# Editing a nanobody against a Bacillus substrate-binding protein

A glutamate stands out on the helical site studied here, because the starting nanobody packs against it, hydrogen-bonds to it through the backbone and pairs it with a lysine. It belongs to the target, a branched-chain amino acid ABC transporter substrate-binding protein from Bacillus, of which the sequence below may be one domain. All structures and effects described here come from computation, and none from experiment.

Target sequence: MSLRDLDTVDFMGYDEDKKVAYLIIVDEEDWKDEEKHIDLLEEKINLYLGFIESEEVYERYPEVKGYNFVIKIYGKYRCTKWGKEFLEKVDEVLVEAGYGFQYVHKPFDEPEQTNNITD

Starting nanobody (VHH): QVQLQESGGGLVQAGGSLRLSCTTSGFPFNSYRVSWFRQAPGEEREFVGAISAGTGRTDYADSVKGRFTISRDNAKNTFYLQMNSLKTEDTAVYYCAASPLLNLYKNEEKYYWGQGTQVTVSS

Predicted complex (target, then binder):
């Protein structure tokens, strides 16, 4: 899964106690071409927002009816100054629209528990 | 094919009101953001306001806050710009445009534009 895969949501996460659904983007791109990277992120986020606002999310994941939605990005590479400014603006816009937004830098060199071994 | 068509422009006295309409068609997926822009002679195109298709949340330029209101009628695929307390500086060609929900740097390649409608506010 990558920013260039525009067919599906990469992953879903749930917090049933808080009634929050996380639509997860896995961002494996480096920040050497910042304009292209920003363009890819906007396109992927817009895909996720369209999935929610069309209500297709409830057809595929009926369990999240009534949940709040958070767009969450796991970024492989540390973002640039412009990348950080972009992400801050994304947060502002999404929060105003009633969505949550999170960005987490998670380099793939660190040990990671595989919690979906069964798929 | 995405199409947008403005209507409702005209001549109005300062202090008056006017309602513009933007009829949309051909948007292939469920959600889009409809924006209003305006351009006075010799000036750059200026953002006026927008409405989010999903939530109905509106956003306005400071110069029009409290005077202009954007609304929608989903059954008619139509968006409205209600302009009240008009000033001579509101004179411009008004455009509606549609874009993806998130277009933070207002990349013009992502906009689909209407033809524009003239609003003239006389003193």

The starting binder works mainly through CDR3. Its L102 lies against that glutamate, the target's E42, and against target I45, V90 and V93, while making a backbone hydrogen bond to target N46. Binder L104 supplies the backbone hydrogen bond to target E42, and binder K110 forms salt bridges with target D39 and E42. Each round edits the running best and is compared with it.

## Round 1: G54I, L102I and L104V

With G54I in CDR2 and L102I and L104V in CDR3, the nanobody is predicted to bind better. Binder G54 has no steady contact, whereas I54 reaches target E53 and Y99, and the neighboring binder T55 now meets target A97. Binder I102 keeps its contacts with target E42 and V93 and its backbone hydrogen bond to N46, but packs against N46 and L94 in place of I45 and V90. Binder V104 retains the bond to target E42 and the packing against F86 and K89, and adds V90.

The new nonpolar surface in CDR2 and the fit of the β-branched side chains in CDR3 may each help, but their shares cannot be separated. All three edits are carried forward.

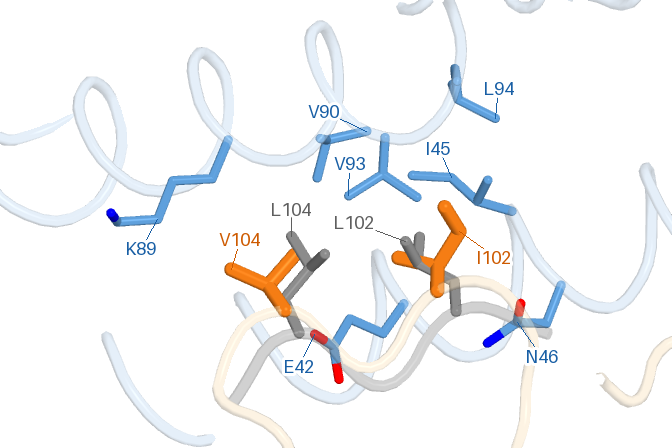
L102I and L104V near target E42, N46, K89, V90, V93 and L94, with old side chains in gray, new ones in orange and target residues in blue. In every panel, a dashed line is a polar contact in that particular model; some don't hold up in repeat predictions, and the text doesn't count them.

## Round 2: V104N

V104N in CDR3 is expected to give a much weaker binder. The valine rests on target F86, K89 and V90, while the asparagine variant cannot be placed reliably on the target. A likely reason is that a polar amide gives up water on entering this largely nonpolar patch and gains little in return. V104 stays.

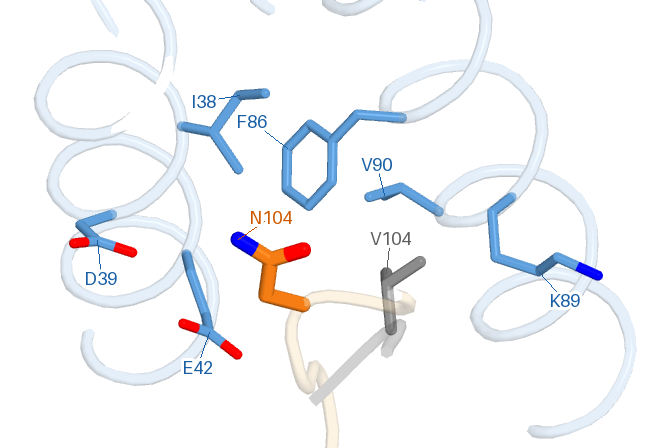
V104N beside target E42, F86, K89 and V90.

## Round 3: F29L, L101Y and Y105W

Combining F29L in CDR1 with L101Y and Y105W in CDR3 yields a design predicted to bind worse. In the running best, binder F29 grazes target G50, L101 covers target L49, and Y105 hydrogen-bonds to target W82. The variant has no dependable bound model. Larger rings may crowd CDR3, but no single edit can be blamed, and none is kept.

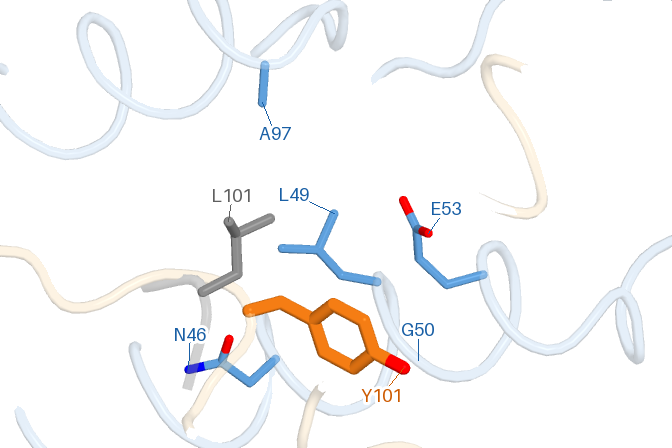
L101Y with target N46, L49, G50, E53 and A97.

## Round 4: R57L, I102H and V104Q

The variant carrying R57L in CDR2 and I102H and V104Q in CDR3 is predicted to bind far worse. Beforehand, binder R57 leans on target E96, and binder I102 and V104 between them cover target F86, V90, V93 and L94. The new contacts are too uncertain to describe. Polar side chains on this hydrophobic surface are a plausible cause, in line with round 2, although the lost arginine may also matter. The set is dropped.

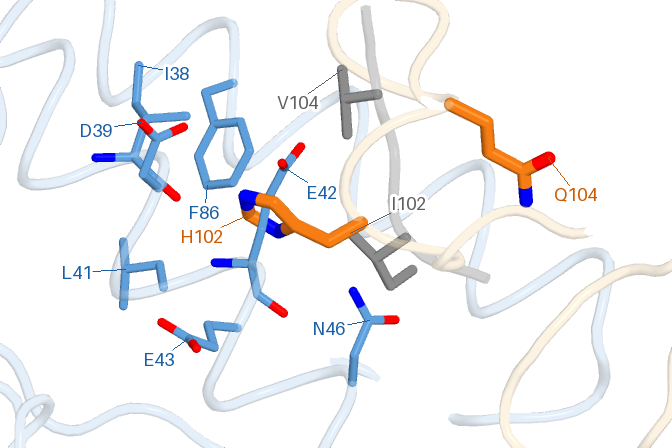
I102H and V104Q, overlaid on the earlier design's pose, near target I38, E42, N46 and F86.

## Round 5: N107R

With N107R in CDR3, the design is predicted to bind about as well as the running best. Binder N107 has no regular partner, while R107 forms salt bridges with target E35 and D39. The charges match, but ion pairs at an interface edge often barely repay the cost of shedding water and ordering a long side chain, which may apply here. The edit is not adopted.

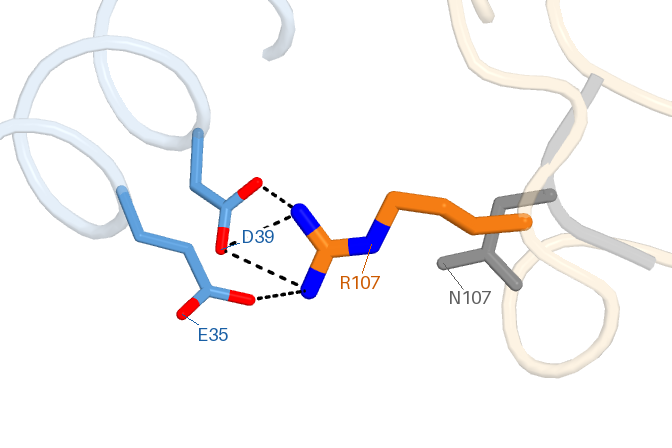
N107R with target E35 and D39.

## Round 6: F29R, R57D and Y105S

A weaker binder is expected from F29R in CDR1, R57D in CDR2 and Y105S in CDR3. The original residues touch target G50 (lightly), E96 and W82, respectively, and no clear binding arrangement emerges for their replacements. Aspartate could be repelled by target E96, and serine is probably too short to reach target W82, but neither effect is isolated. The running best is unchanged.

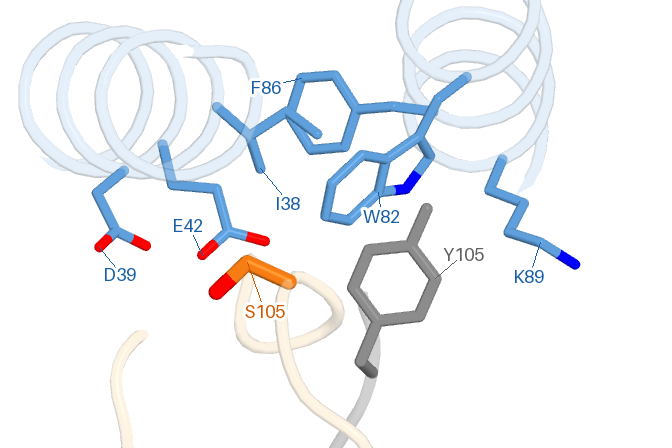
Y105S, placed on the earlier design's pose, with target I38, W82, F86 and K89.

## Round 7: N30H, A53Y and N103G

N30H, A53Y and N103G, one edit in each CDR, produce a nanobody predicted to bind much worse. Binder N30 normally sits against target E53, A53 has no lasting contact, and N103 only brushes target E42. These sparse contacts do not explain so large a loss, and the variant's placement is unresolved. A bulky tyrosine or a flexible glycine might alter loop shape. All three edits are discarded.

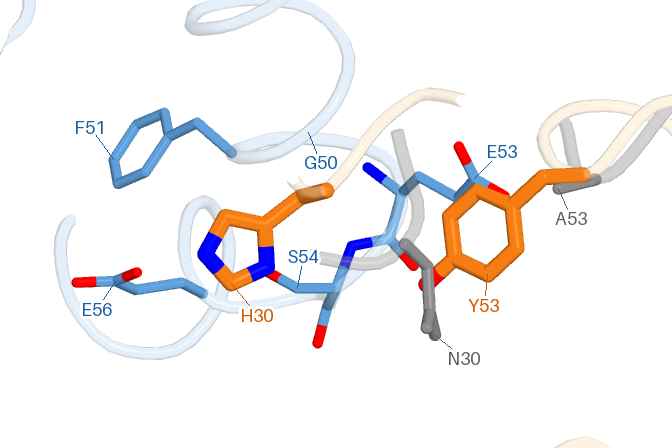
N30H and A53Y, superimposed on the earlier design's pose, near target G50, F51, E53, S54 and E56.

## Round 8: V104A

The V104A variant is predicted to bind far worse. It has no trustworthy docked structure, but alanine lacks the branches with which this CDR3 valine meets target F86, K89 and V90. Taken with round 2, this suggests that the position needs both nonpolar character and enough bulk, as valine and the original leucine provide. V104 is retained.

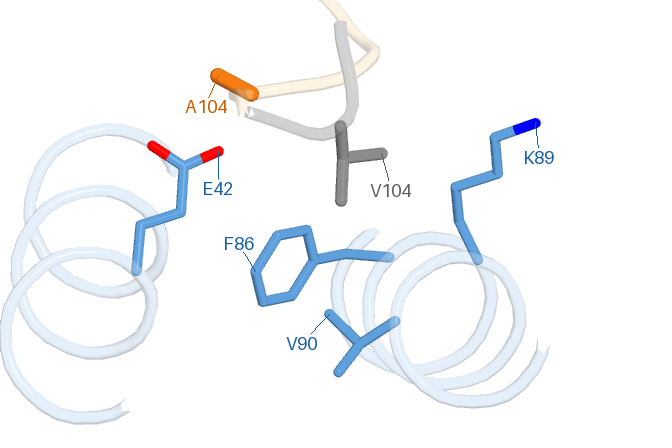
V104A among target E42, F86, K89 and V90.

## Round 9: F29G, I54L and K110N

Together, F29G in CDR1, I54L in CDR2 and K110N in CDR3 leave predicted binding about the same. The faint contact of binder position 29 moves from target G50 to E53, and position 54 shifts from target E53 and Y99 to A97. Binder N110 loses the lysine's salt bridges and merely skims target E42. Elsewhere, binder P28 gains target G50 and binder I102 gains target V90, so added packing may offset the lost charge pairing. These edits are not carried forward.

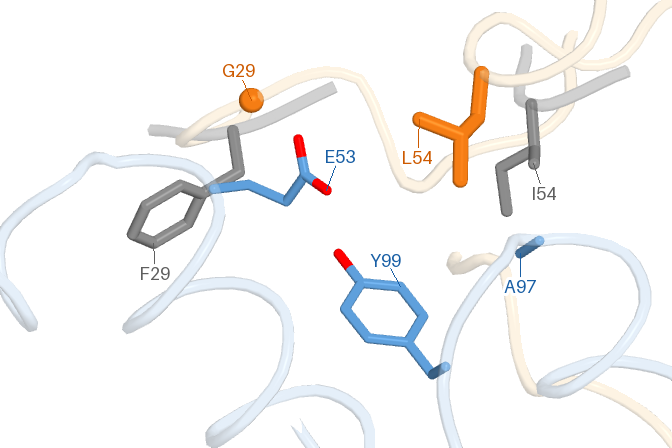
I54L and F29G near target E53, A97 and Y99, with the old binder overlaid on the new pose.

## Round 10: N30R

N30R in CDR1 is expected to make a stronger binder. Binder N30 already lies against target E53, and arginine preserves that packing while adding a salt bridge. In CDR2, binder I54 takes over the contact with target A97 from T55. Unlike the arginine of round 5, this one adds charge to an existing contact, which may be why it helps. R30 joins the running best.

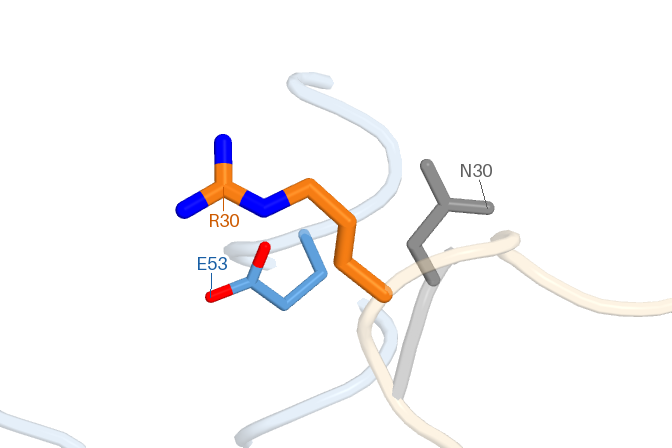
N30R and target E53, with the old binder superimposed on the new pose.

## Round 11: P28T, Y105F and K106G

The design with P28T in CDR1 and Y105F and K106G in CDR3 is expected to be a comparable binder. Binder P28 rests against target G50 and E53, whereas T28 makes only glancing contact with E53 and S54. Binder F105 loses the hydrogen bond to target W82 but packs against W82, F86 and K89. Position 106 has no steady contact in either form, and binder R30 and S31 gain backbone hydrogen bonds to target E53. Gains and losses appear to balance, and the running best stands.

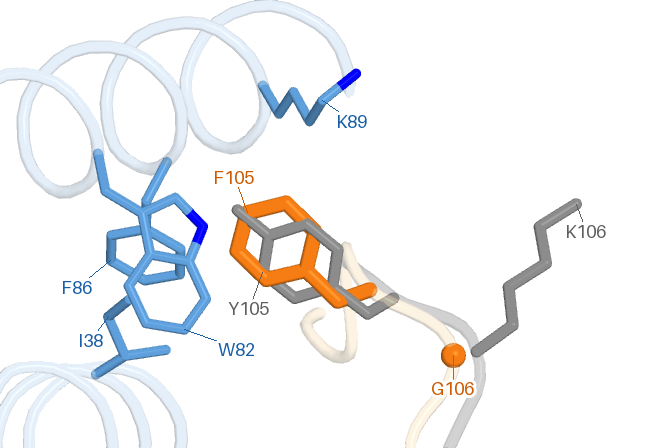
Y105F and K106G with target I38, W82, F86 and K89.

## Round 12: K110N

With K110N alone, the nanobody is predicted to bind worse. The salt bridges from this CDR3 lysine to target D39 and E42 give way to a marginal touch on E42. Binder T55 replaces I54 against target A97, and binder R57 and Y105 gain packing against target E96 and I38, respectively. The positive charge therefore seems useful. In round 9 its loss may be masked by the accompanying edits or the different background. K110 remains.

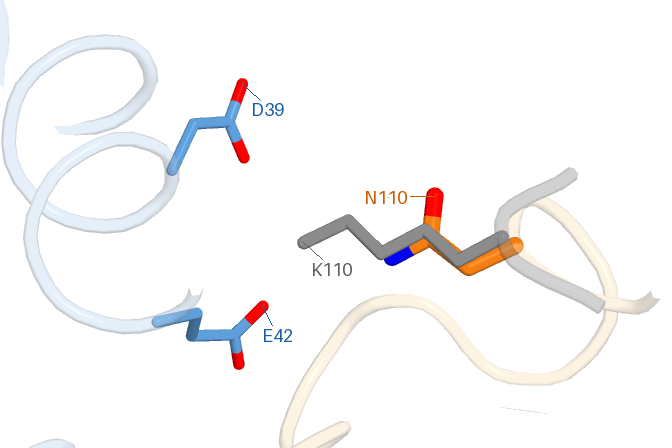
K110N facing target D39 and E42.

## Round 13: I102W

A far weaker binder is expected from I102W in CDR3. The isoleucine fits between target E42 and N46 on one side and V93 and L94 on the other, and no convincing complex is obtained with tryptophan. A space that accepts leucine or isoleucine is probably too tight for a rigid indole ring. The edit is rejected.

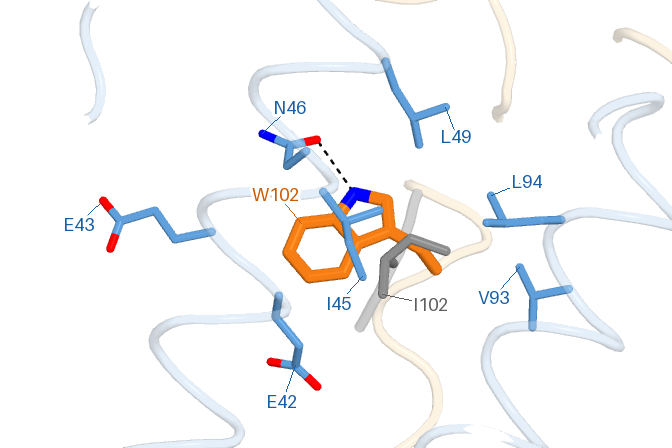
I102W among target E42, I45, N46, L49, V93 and L94.

## Round 14: R57S

R57S in CDR2 leaves predicted binding essentially unchanged. In the running best, binder R57 now forms a salt bridge with target E96, whereas serine has no stable contact. That ion pair seems to add little net benefit in this design, perhaps because water serves both charges nearly as well. R57 is kept.

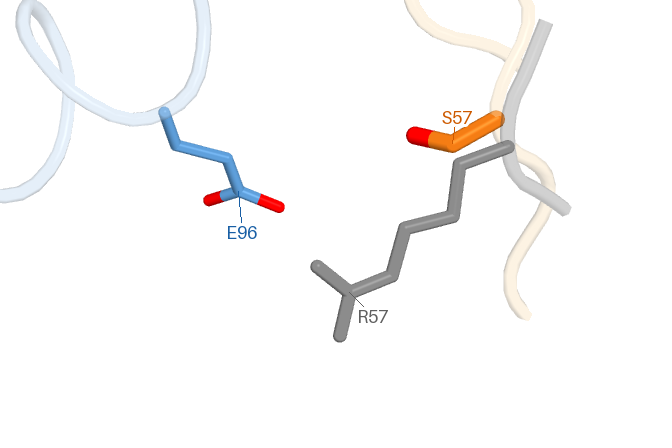
R57S next to target E96.

## Round 15: S31K, I54F and Y105D

With S31K in CDR1, I54F in CDR2 and Y105D in CDR3, the design is predicted to bind much worse. Binder S31 ordinarily nestles against target L49 and E53, I54 meets target A97, and Y105 both packs against and hydrogen-bonds to target W82. How the variant would sit is unclear. The larger residues may not fit, and aspartate puts a charge where a ring meets the target, so several causes are possible. None of the edits is retained.

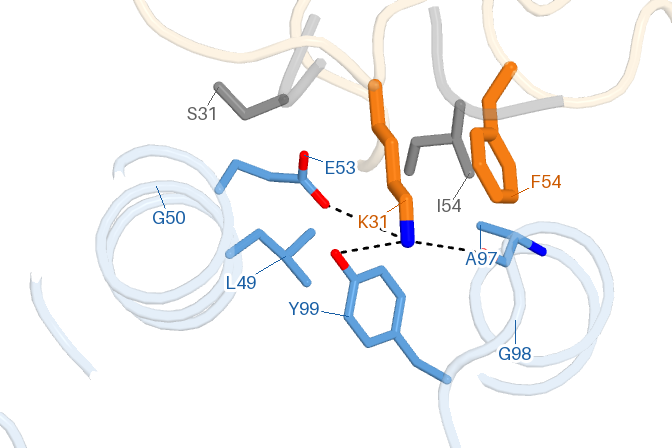
S31K and I54F near target L49, E53, A97 and Y99.

## Round 16: P100T

The P100T variant, edited in CDR3, is predicted to bind worse. Threonine keeps the proline's packing against target N46 and adds a hydrogen bond to it. Binder S31 also gains a hydrogen bond to target E53, and binder R57 and Y105 gain packing, while binder I54 loses target A97. The contacts do not readily explain the decline; proline's rigidity may help hold the loop in its binding shape. P100 stays.

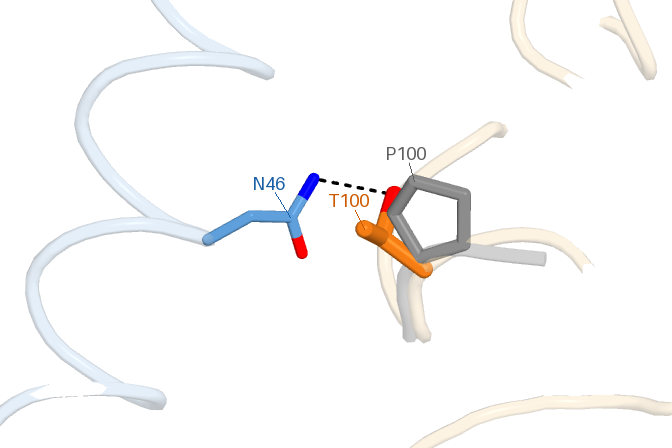
P100T beside target N46.

## Round 17: S52T

S52T in CDR2 is expected to give a much stronger binder. Neither serine nor threonine makes steady contact with the target, and the only new interaction is binder T55 packing against target E96. That alone hardly accounts for the size of the gain. The β-branched threonine may steady CDR2 in a favorable shape, although this is an inference. T52 enters the running best.

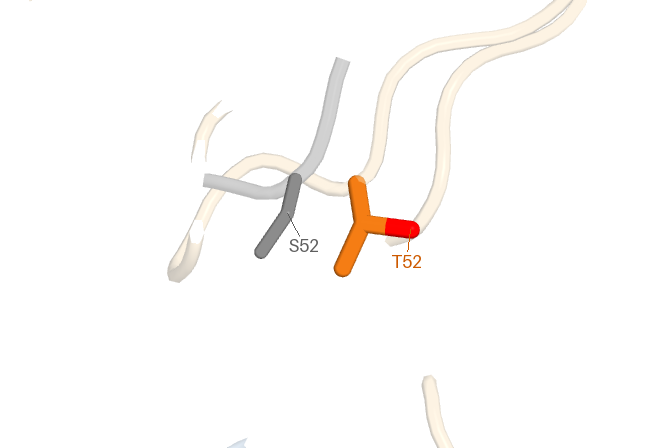
S52T, with no target residue near enough to be drawn.

## Round 18: R57N

With R57N in CDR2, the nanobody is predicted to bind worse. The salt bridge to target E96 becomes a hydrogen bond, and binder P28 and Y105 lose their packing against target S54 and W82, respectively. Because serine is tolerated here in round 14, lost charge is not a sufficient explanation. The wider loss of packing, or a greater role for arginine once T52 is present, may contribute. R57 is retained.

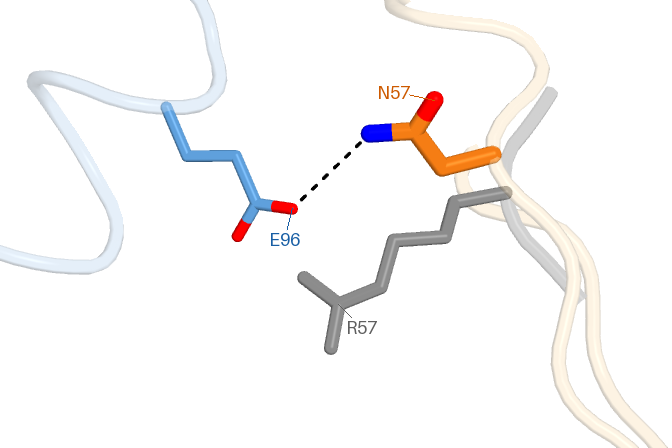
R57N opposite target E96.

## The design with N30R, S52T, G54I, L102I and L104V

The overall best is the design from round 17, which also carries the edits of rounds 1 and 10. It is predicted to bind far better than the starting nanobody, and its interface is modelled with moderate confidence.

Final sequence: QVQLQESGGGLVQAGGSLRLSCTTSGFPFRSYRVSWFRQAPGEEREFVGAITAITGRTDYADSVKGRFTISRDNAKNTFYLQMNSLKTEDTAVYYCAASPLINVYKNEEKYYWGQGTQVTVSS

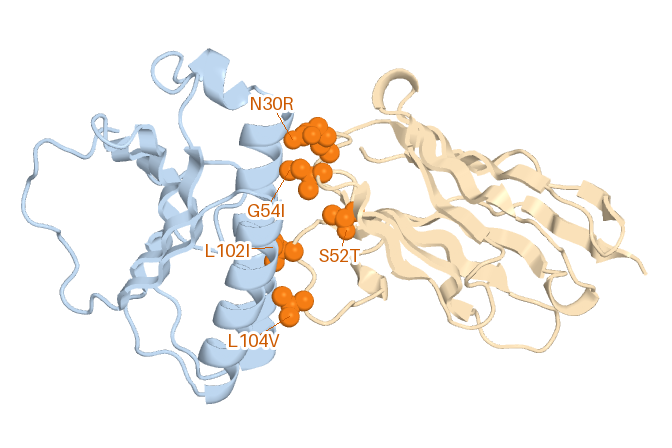
The whole final complex, with the target in pale blue, the binder in pale orange and the side chains that differ from the start as orange spheres.

## What this target wants from a binder

The predictions favor a CDR3 that lays medium-sized aliphatic side chains on the target's helices. Binder I102 and V104 cover the surface formed by target F86, V90, V93 and L94 while their backbones bond to target N46 and E42. Around them, the favored design has a rigid proline at 100, a leucine at 101 against target L49, and a ring at 105 beside target W82. That ring is tyrosine, although phenylalanine is tolerated alongside other edits.

Positive charge is favored at particular places: binder R30 against target E53, and binder K110 against target D39 and E42. A further arginine at binder position 107 brings no predicted gain, and the evidence for the salt bridge from binder R57 is mixed. In CDR2, the predictions strongly favor threonine at 52, apparently for an indirect reason, and are compatible with an aliphatic residue at 54 near target A97.

The clearest things to avoid in the binder are a polar or undersized residue at 104, a bulky ring at 102, threonine in place of P100, and asparagine at 57 or, on its own, at 110. An added hydrogen bond or salt bridge does not by itself ensure better predicted binding.